Scientist: The target is a pentatricopeptide repeat-containing protein from rosids, possibly just one domain of it: MGNRVDEAGSLWNMVLHTHSRSISKRLFSRMISLFYHHSMPDKIIEVFADMEELCVRPDENTVKKVTRAFQELGEEEKQKLVLRRYMSKWKYIHFNGE

The starting design is an 81-residue minibinder: PSFPERIERAMREVRAFLRRFLAVVTDLLRSAAASVGGEDAEEARRETEREIALFRRELEGTERAAFAYLRRALRRHLRRQ

The two are predicted to dock like this:
């Protein structure tokens, strides 16, 4: 099981190096969902960094998974930055009491 | 090998690579679903197959985009000949 997760990560990195211009926003979301279902917050954060490097804006569900991953790793400041950057309109409706 | 031959080889390699990627992802998703028991097992299997289909769709889109890029590169080369 761990072999397959590492293999998926290696194949993903190869896609990034050789076909980055062909990667859709939705494929990024699929990769984050994969690592989310396998409880791998560090891998989620790596894919998210790839998204930001390539200037791909995450959708709402992706931001939720990323902020959960930062929370699980104790990265509270980074969690707040992501919410501020990507969820400002939705966050004001949902988190106004904070 | 000629430039057209290099392009055709690159397209075959893209297809083979993405098919392997999908196989690995499929194994991961099915392994996680197989660990779900009880009355939730059937829903977990259905959700897993939906997720595999979504992954397949996105990888096929990546393949088409890569092929389009490679074909444009070939057309530019042939115009310069």
């Amino acid at each position: 099981m761990g072999n397959r997760v590492d293999e998926a990560g290696s194949l993903w990195n190869m896609v990034l190096h050789t076909h980055s211009r062909s990667i859709s926003k939705r494929l990024f979301s699929r990769m984050i969902s994969l690592f989310y279902h396998h409880s791998m917050p560090d891998k989620i954060i790596e894919v998210f960094a790839d998204m930001e490097e390539l200037c791909v804006r995450p959708d709402e569900n992706t931001v939720k998974k990323v902020t959960r991953a930062f929370q699980e790793l104790g990265e509270e400041e980074k969690q707040k930055l992501v919410l501020r950057r990507y969820m400002s309109k939705w966050k004001y409706i949902h988190f106004n009491g904070e | 090998p000629s430039f057209p031959e290099r392009i055709e080889r690159a397209m075959r390699e893209v297809r083979a690579f993405l098919r392997r990627f999908l196989a690995v992802v499929t194994d991961l998703l099915r392994s996680a679903a197989a660990s779900v028991g009880g009355e939730d097992a059937e829903e977990a299997r259905r959700e897993t197959e939906r997720e595999i289909a979504l992954f397949r769709r996105e990888l096929e889109g990546t393949e088409r985009a890569a092929f389009a890029y490679l074909r444009r590169a070939l057309r530019r080369h042939l115009r310069r000949q």

How does it sit on the target?

Colleague: Every structure and outcome here comes from prediction, not from measurement. The binder's first helix lays Phe17, Phe21, Val24 and Leu28 along a largely hydrophobic stretch that includes target Val5, Ala8, Leu11, Trp12 and Val15. Its second helix runs past target Leu34, Arg30 and Leu27 toward Ser22 and Arg21.

Scientist: What happens with Ala32Leu+Phe55Gln in the binder? Ala32 grazes target His38, while Phe55 rests against target Leu27, Arg30, Met31 and Leu34.

Colleague: That candidate is computed to be strongly unfavorable, with no reliable binding pose. Putting a polar amide on that hydrophobic patch is the likelier cause, though the two mutations aren't separated.

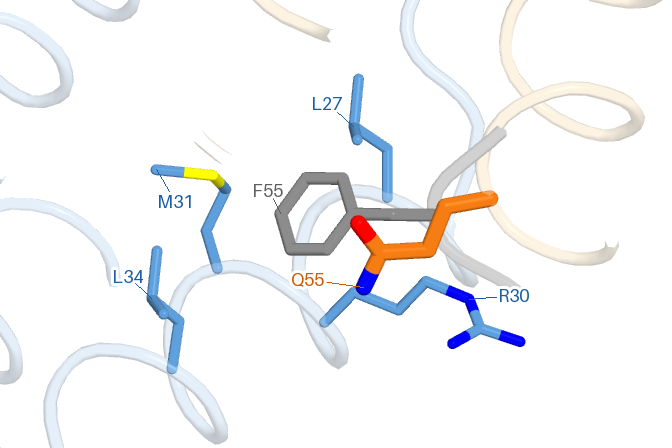
Phe55Gln beside target Leu27, Arg30, Met31 and Leu34, with the old side chain gray, the new one orange and target residues blue. Here and below, any dashes link polar atoms that lie close in one sampled model; the text goes by what most predictions agree on, which may be fewer bonds.

Scientist: And Leu28Tyr+Tyr69Asp? Leu28 touches target Arg4, Val5 and Leu34, and Tyr69 hydrogen-bonds to target Arg21.

Colleague: The pair is computed to be very unfavorable, and the binder can't be placed with confidence. Tyrosine may crowd the leucine's site, aspartate may fall short of the arginine, or both.

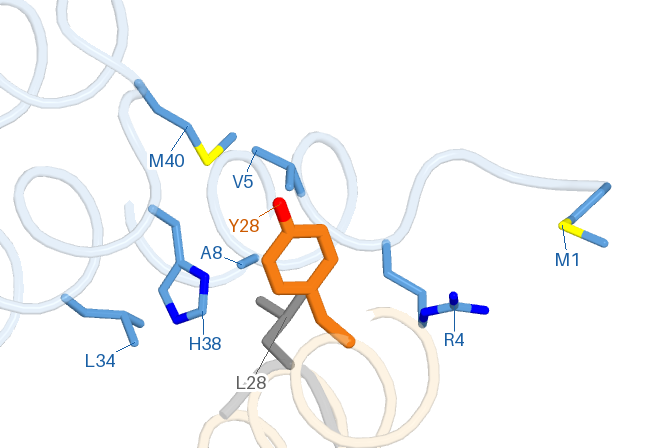
Leu28Tyr among target residues including Arg4, Val5, Leu34 and His38.

Scientist: What about Asp27Glu+Tyr69Glu? Asp27 forms a salt bridge with target Arg4, and Tyr69 has that bond to target Arg21.

Colleague: It is computed to be neutral. Glu27 keeps the bridge, while Glu69 hardly reaches target Arg21. Either acid seems to serve at 27, and the tyrosine's bond looks dispensable.

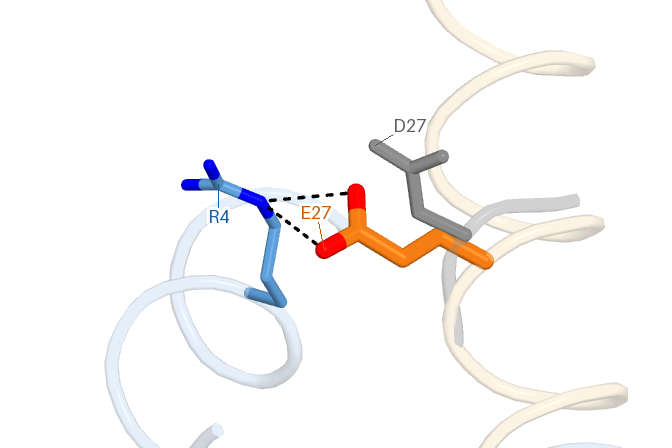
Asp27Glu next to target Arg4.

Scientist: Val24, in the first helix, sits against target Glu7, Ala8 and Leu11. How does Val24Glu fare?

Colleague: This mutation is computed to be strongly unfavorable, and no convincing complex emerges. It probably buries a charge, and does so beside the like charge of target Glu7.

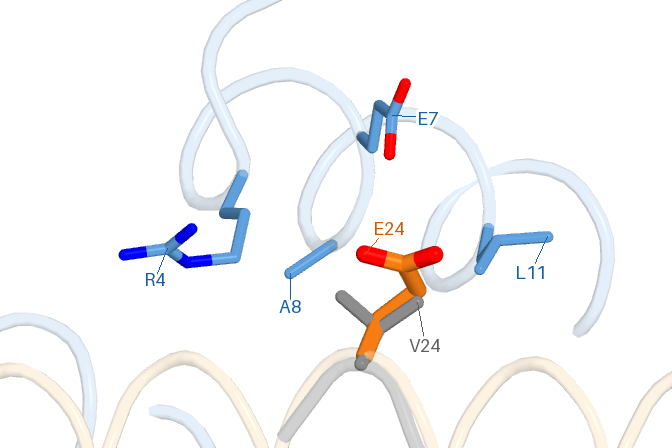
Val24Glu with target Arg4, Glu7, Ala8 and Leu11.

Scientist: Ala66, in the second helix, has a backbone hydrogen bond with target Ser22. What does Ala66Ser do?

Colleague: The computed effect is neutral. Serine hydrogen-bonds to target His19 and Ser22, but that may only repay the cost of taking its hydroxyl out of water.

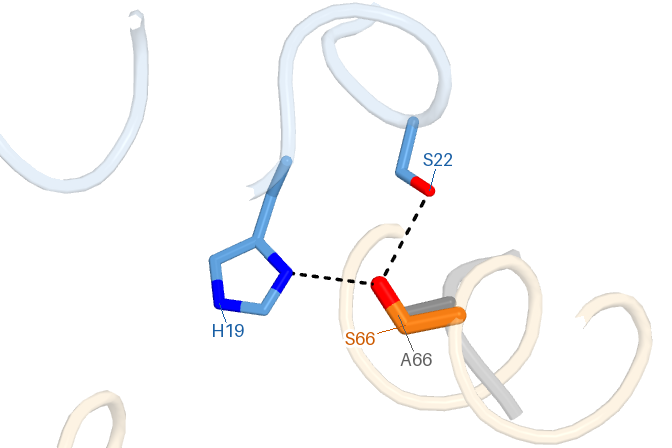
Ala66Ser near target His19 and Ser22.

Scientist: And Ser31Trp, where the serine just brushes target Met1?

Colleague: That too is computed to be neutral. Tryptophan lies against target Met1 and His38, and binder Leu28 gains contacts with both. Extra contact at this edge apparently adds little.

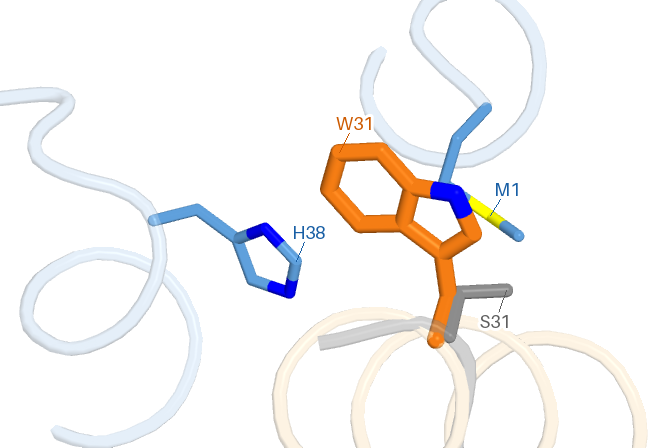
Ser31Trp alongside target Met1 and His38.

Scientist: Glu58 hydrogen-bonds to target Ser24, forms a salt bridge with target Arg26 and touches target Leu27. What about Glu58Phe?

Colleague: It is computed to be highly unfavorable, leaving the binder's placement uncertain. A phenyl ring can supply neither polar interaction, which plausibly explains the loss.

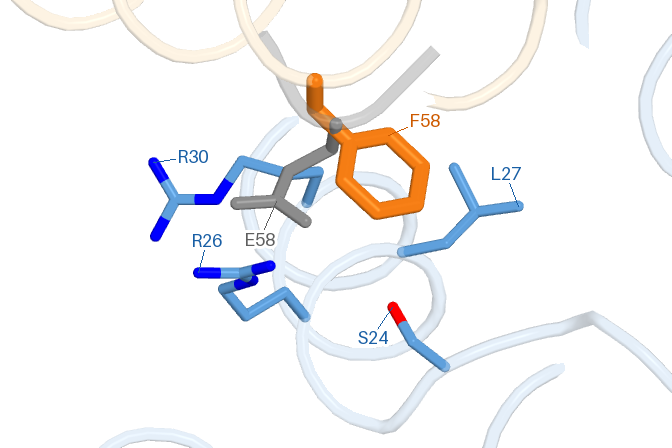
Glu58Phe with target Ser24, Arg26, Leu27 and Arg30.

Scientist: Phe21 contacts target Leu11, Trp12, Val15 and Met31. How does Phe21Leu compare?

Colleague: This candidate is computed to be strongly favorable and replaces the starting design as the current lead. Leu21 nestles against target Ala8, Leu11 and Trp12. Binder Leu18 now meets target Val15 in place of binder Phe17, while binder Val24 loses target Leu11. The smaller hydrophobic side chain may let the helix settle more comfortably.

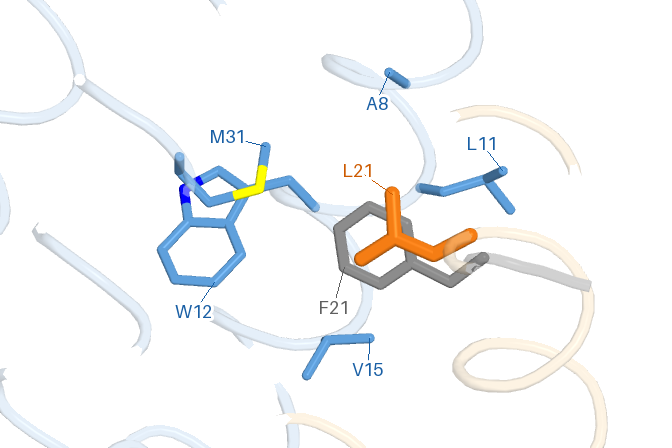
Phe21Leu amid target Ala8, Leu11, Trp12, Val15 and Met31.

Scientist: In the current lead, Ala66 touches target His19 as well as bonding to target Ser22. What of Ala66His?

Colleague: It is computed to be strongly unfavorable. Histidine keeps both contacts and adds a hydrogen bond to target Ser22, so the contacts don't explain it. Since serine is tolerated, space may be tight.

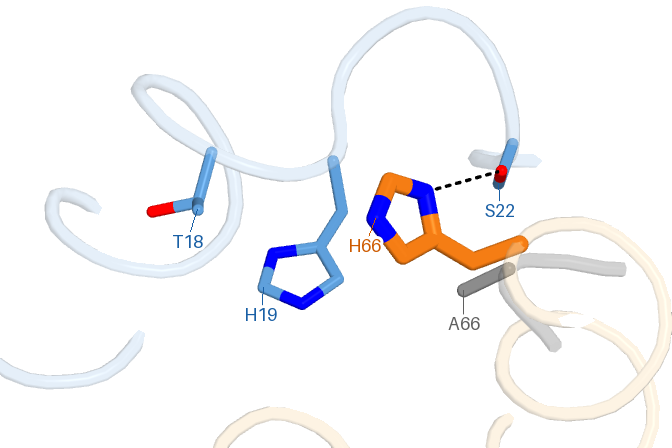
Ala66His beside target Thr18, His19 and Ser22.

Scientist: And Leu21Val, changing the leucine that meets target Ala8, Leu11 and Trp12?

Colleague: Valine is computed to be very unfavorable, with no dependable pose. It is shorter and less suited to a helix. Perhaps valine underfills a site that phenylalanine overfills.

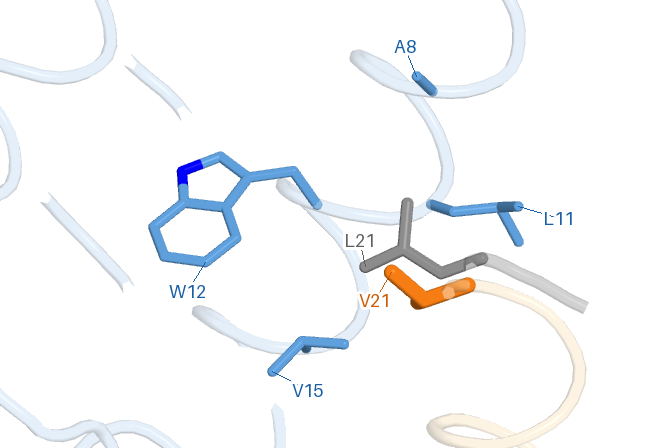
Leu21Val with target Ala8, Leu11, Trp12 and Val15.

Scientist: Leu59, in the second helix, leans on target Leu27. What does Leu59Glu do?

Colleague: That mutation is computed to be unfavorable. Glutamate scarcely contacts target Leu27, and binder Phe17 and Ala66 lose target Leu11 and His19, respectively. Binder Thr62 picks up the target's Ile23 and Ser24 backbone, seemingly too little to replace the lost packing.

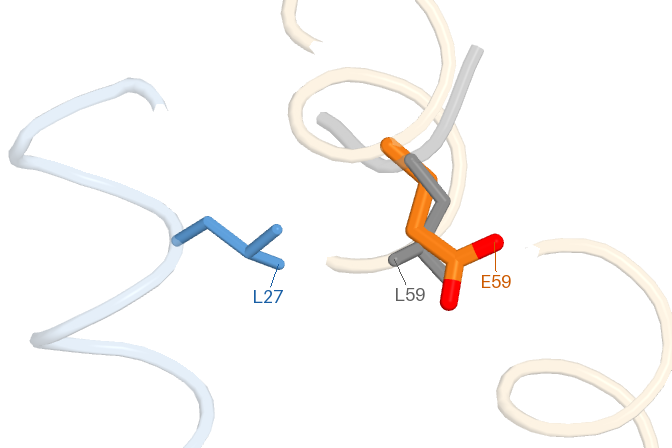
Leu59Glu next to target Leu27.

Scientist: Arg20 pairs with target Glu7 and touches target Leu11, near the positive charge of target Arg4. How about Arg20Lys?

Colleague: The swap is computed to be neutral. Lysine keeps the salt bridge and packing without the close approach to target Arg4. Binder Phe17 and Ala66 again lose those same contacts, so small effects may cancel.

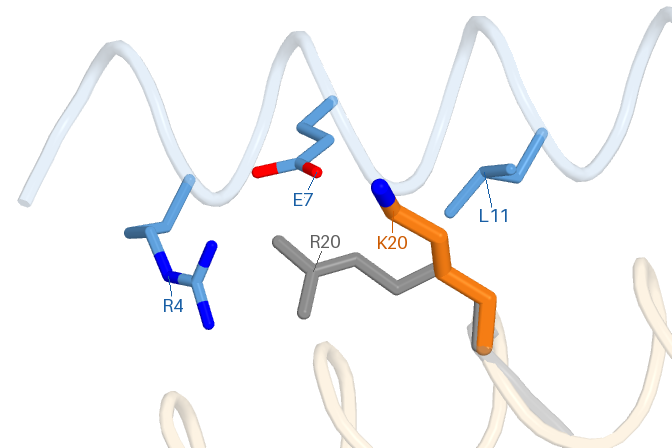
Arg20Lys near target Arg4, Glu7 and Leu11.

Scientist: Arg57 also lies near a like charge, target Arg26. What happens with Arg57Trp?

Colleague: It is computed to make essentially no difference. Tryptophan finds no lasting partner, and binder Ala66 loses target His19. The repulsion it removes is probably minor.

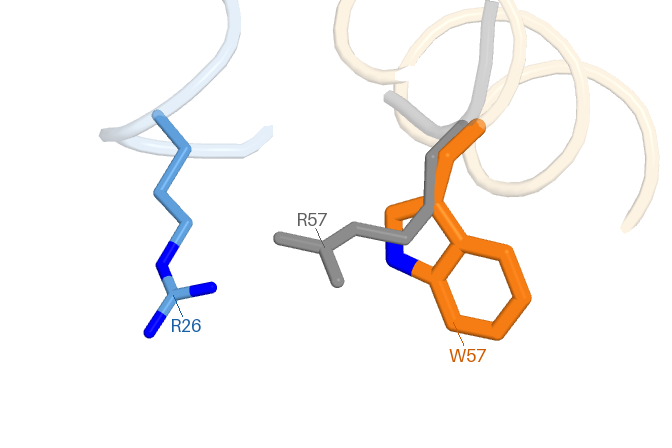
Arg57Trp and target Arg26.

Scientist: Phe17 now rests on target Leu11 and Met14. And Phe17Leu?

Colleague: This one is computed to be favorable, and it joins Phe21Leu in the current lead. Leu17 keeps both contacts and adds target Val15, while binder Val24 regains target Leu11. Leucine likely fits this helical surface more closely than a rigid ring.

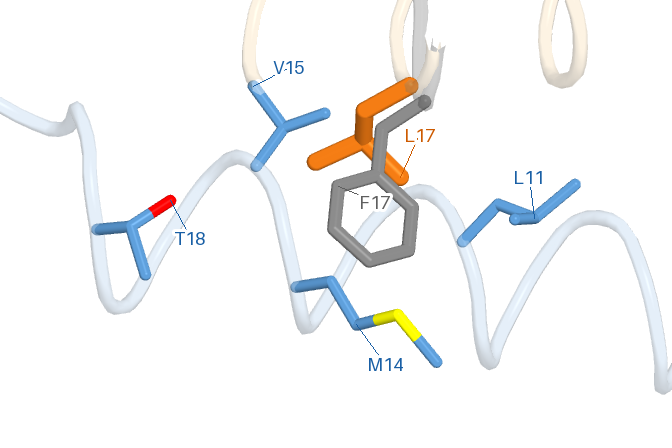
Phe17Leu with target Leu11, Met14, Val15 and Thr18.

Scientist: What about Ala65Gln, where the alanine touches target Ser22?

Colleague: The candidate is computed to be neutral. Glutamine makes the same contact, and its extra length presumably points into solvent.

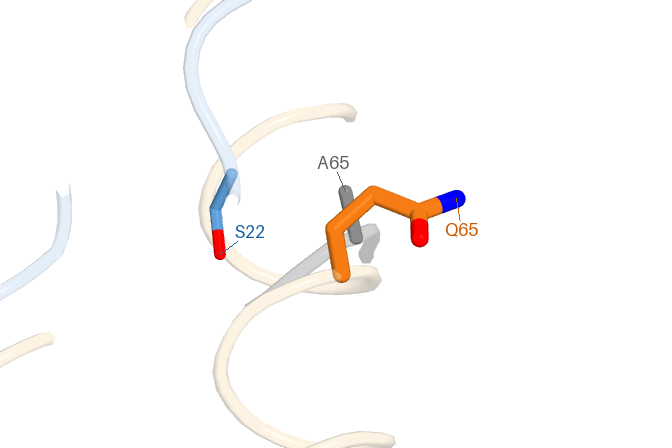
Ala65Gln beside target Ser22.

Scientist: And Leu17Ala+Leu28Glu? Leu17 covers target Leu11, Met14 and Val15, while Leu28 meets target Arg4, Val5, Leu34 and His38.

Colleague: Together they are computed to be strongly unfavorable, and no trustworthy arrangement is found. One removes hydrophobic bulk and the other puts a charge into a packed site, so either could be responsible.

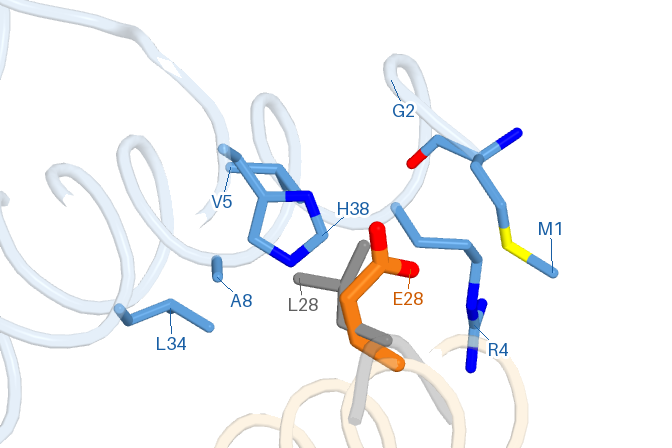
Leu28Glu among target residues including Arg4, Val5, Leu34 and His38.

Scientist: How does Val14Thr+Tyr69Arg fare? Val14 lies against target His19, and Tyr69 now against target Arg21.

Colleague: The pair is computed to be favorable, and both enter the current lead. Thr14 keeps its packing and adds a hydrogen bond to target His19. Arg69 lies along target Arg21 and hydrogen-bonds to its backbone, despite their like charges. Either new bond may help, but neither mutation can be credited alone.

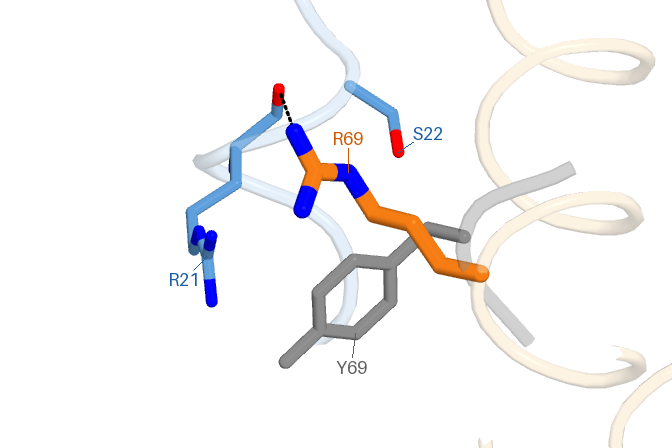
Tyr69Arg near target Arg21 and Ser22.

Scientist: Which candidate is best overall?

Colleague: The one carrying Val14Thr+Phe17Leu+Phe21Leu+Tyr69Arg, which has a confidently predicted interface and is computed to be strongly favorable relative to the start: PSFPERIERAMRETRALLRRLLAVVTDLLRSAAASVGGEDAEEARRETEREIALFRRELEGTERAAFARLRRALRRHLRRQ

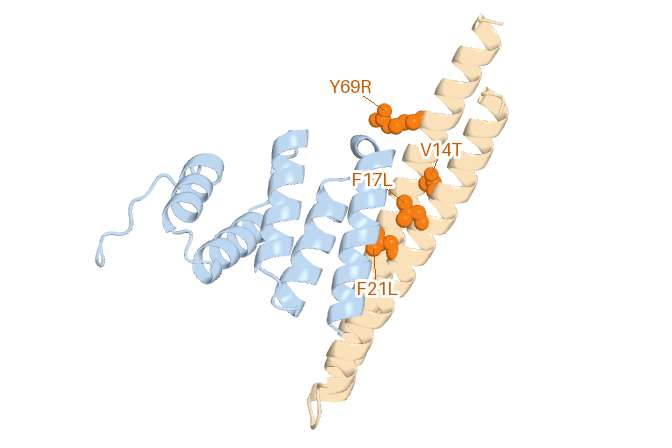
The whole final complex, with the target pale blue, the binder pale orange and the side chains that differ from the start as orange spheres.

Scientist: So what does this target want from a binder?

Colleague: The predictions favor a hydrophobic face of well-matched size. On the binder's first helix, that means leucine at 17 and especially 21, around target Leu11, with valine at 24 and probably leucine at 28. On the second, they favor Leu59 and probably Phe55 against target Leu27, although 28 and 55 are only changed in paired mutations.

Around that core, they favor binder Glu58 facing target Ser24 and Arg26, a small residue at 66, and Thr14 together with Arg69 for hydrogen bonds at the rim. Either acid appears to suit binder position 27, and 20, 31, 57 and 65 accept the substitutions discussed without gain. They argue against an acid at 24 or 59, a phenyl ring at 58, histidine at 66, and shrinking 21 to valine.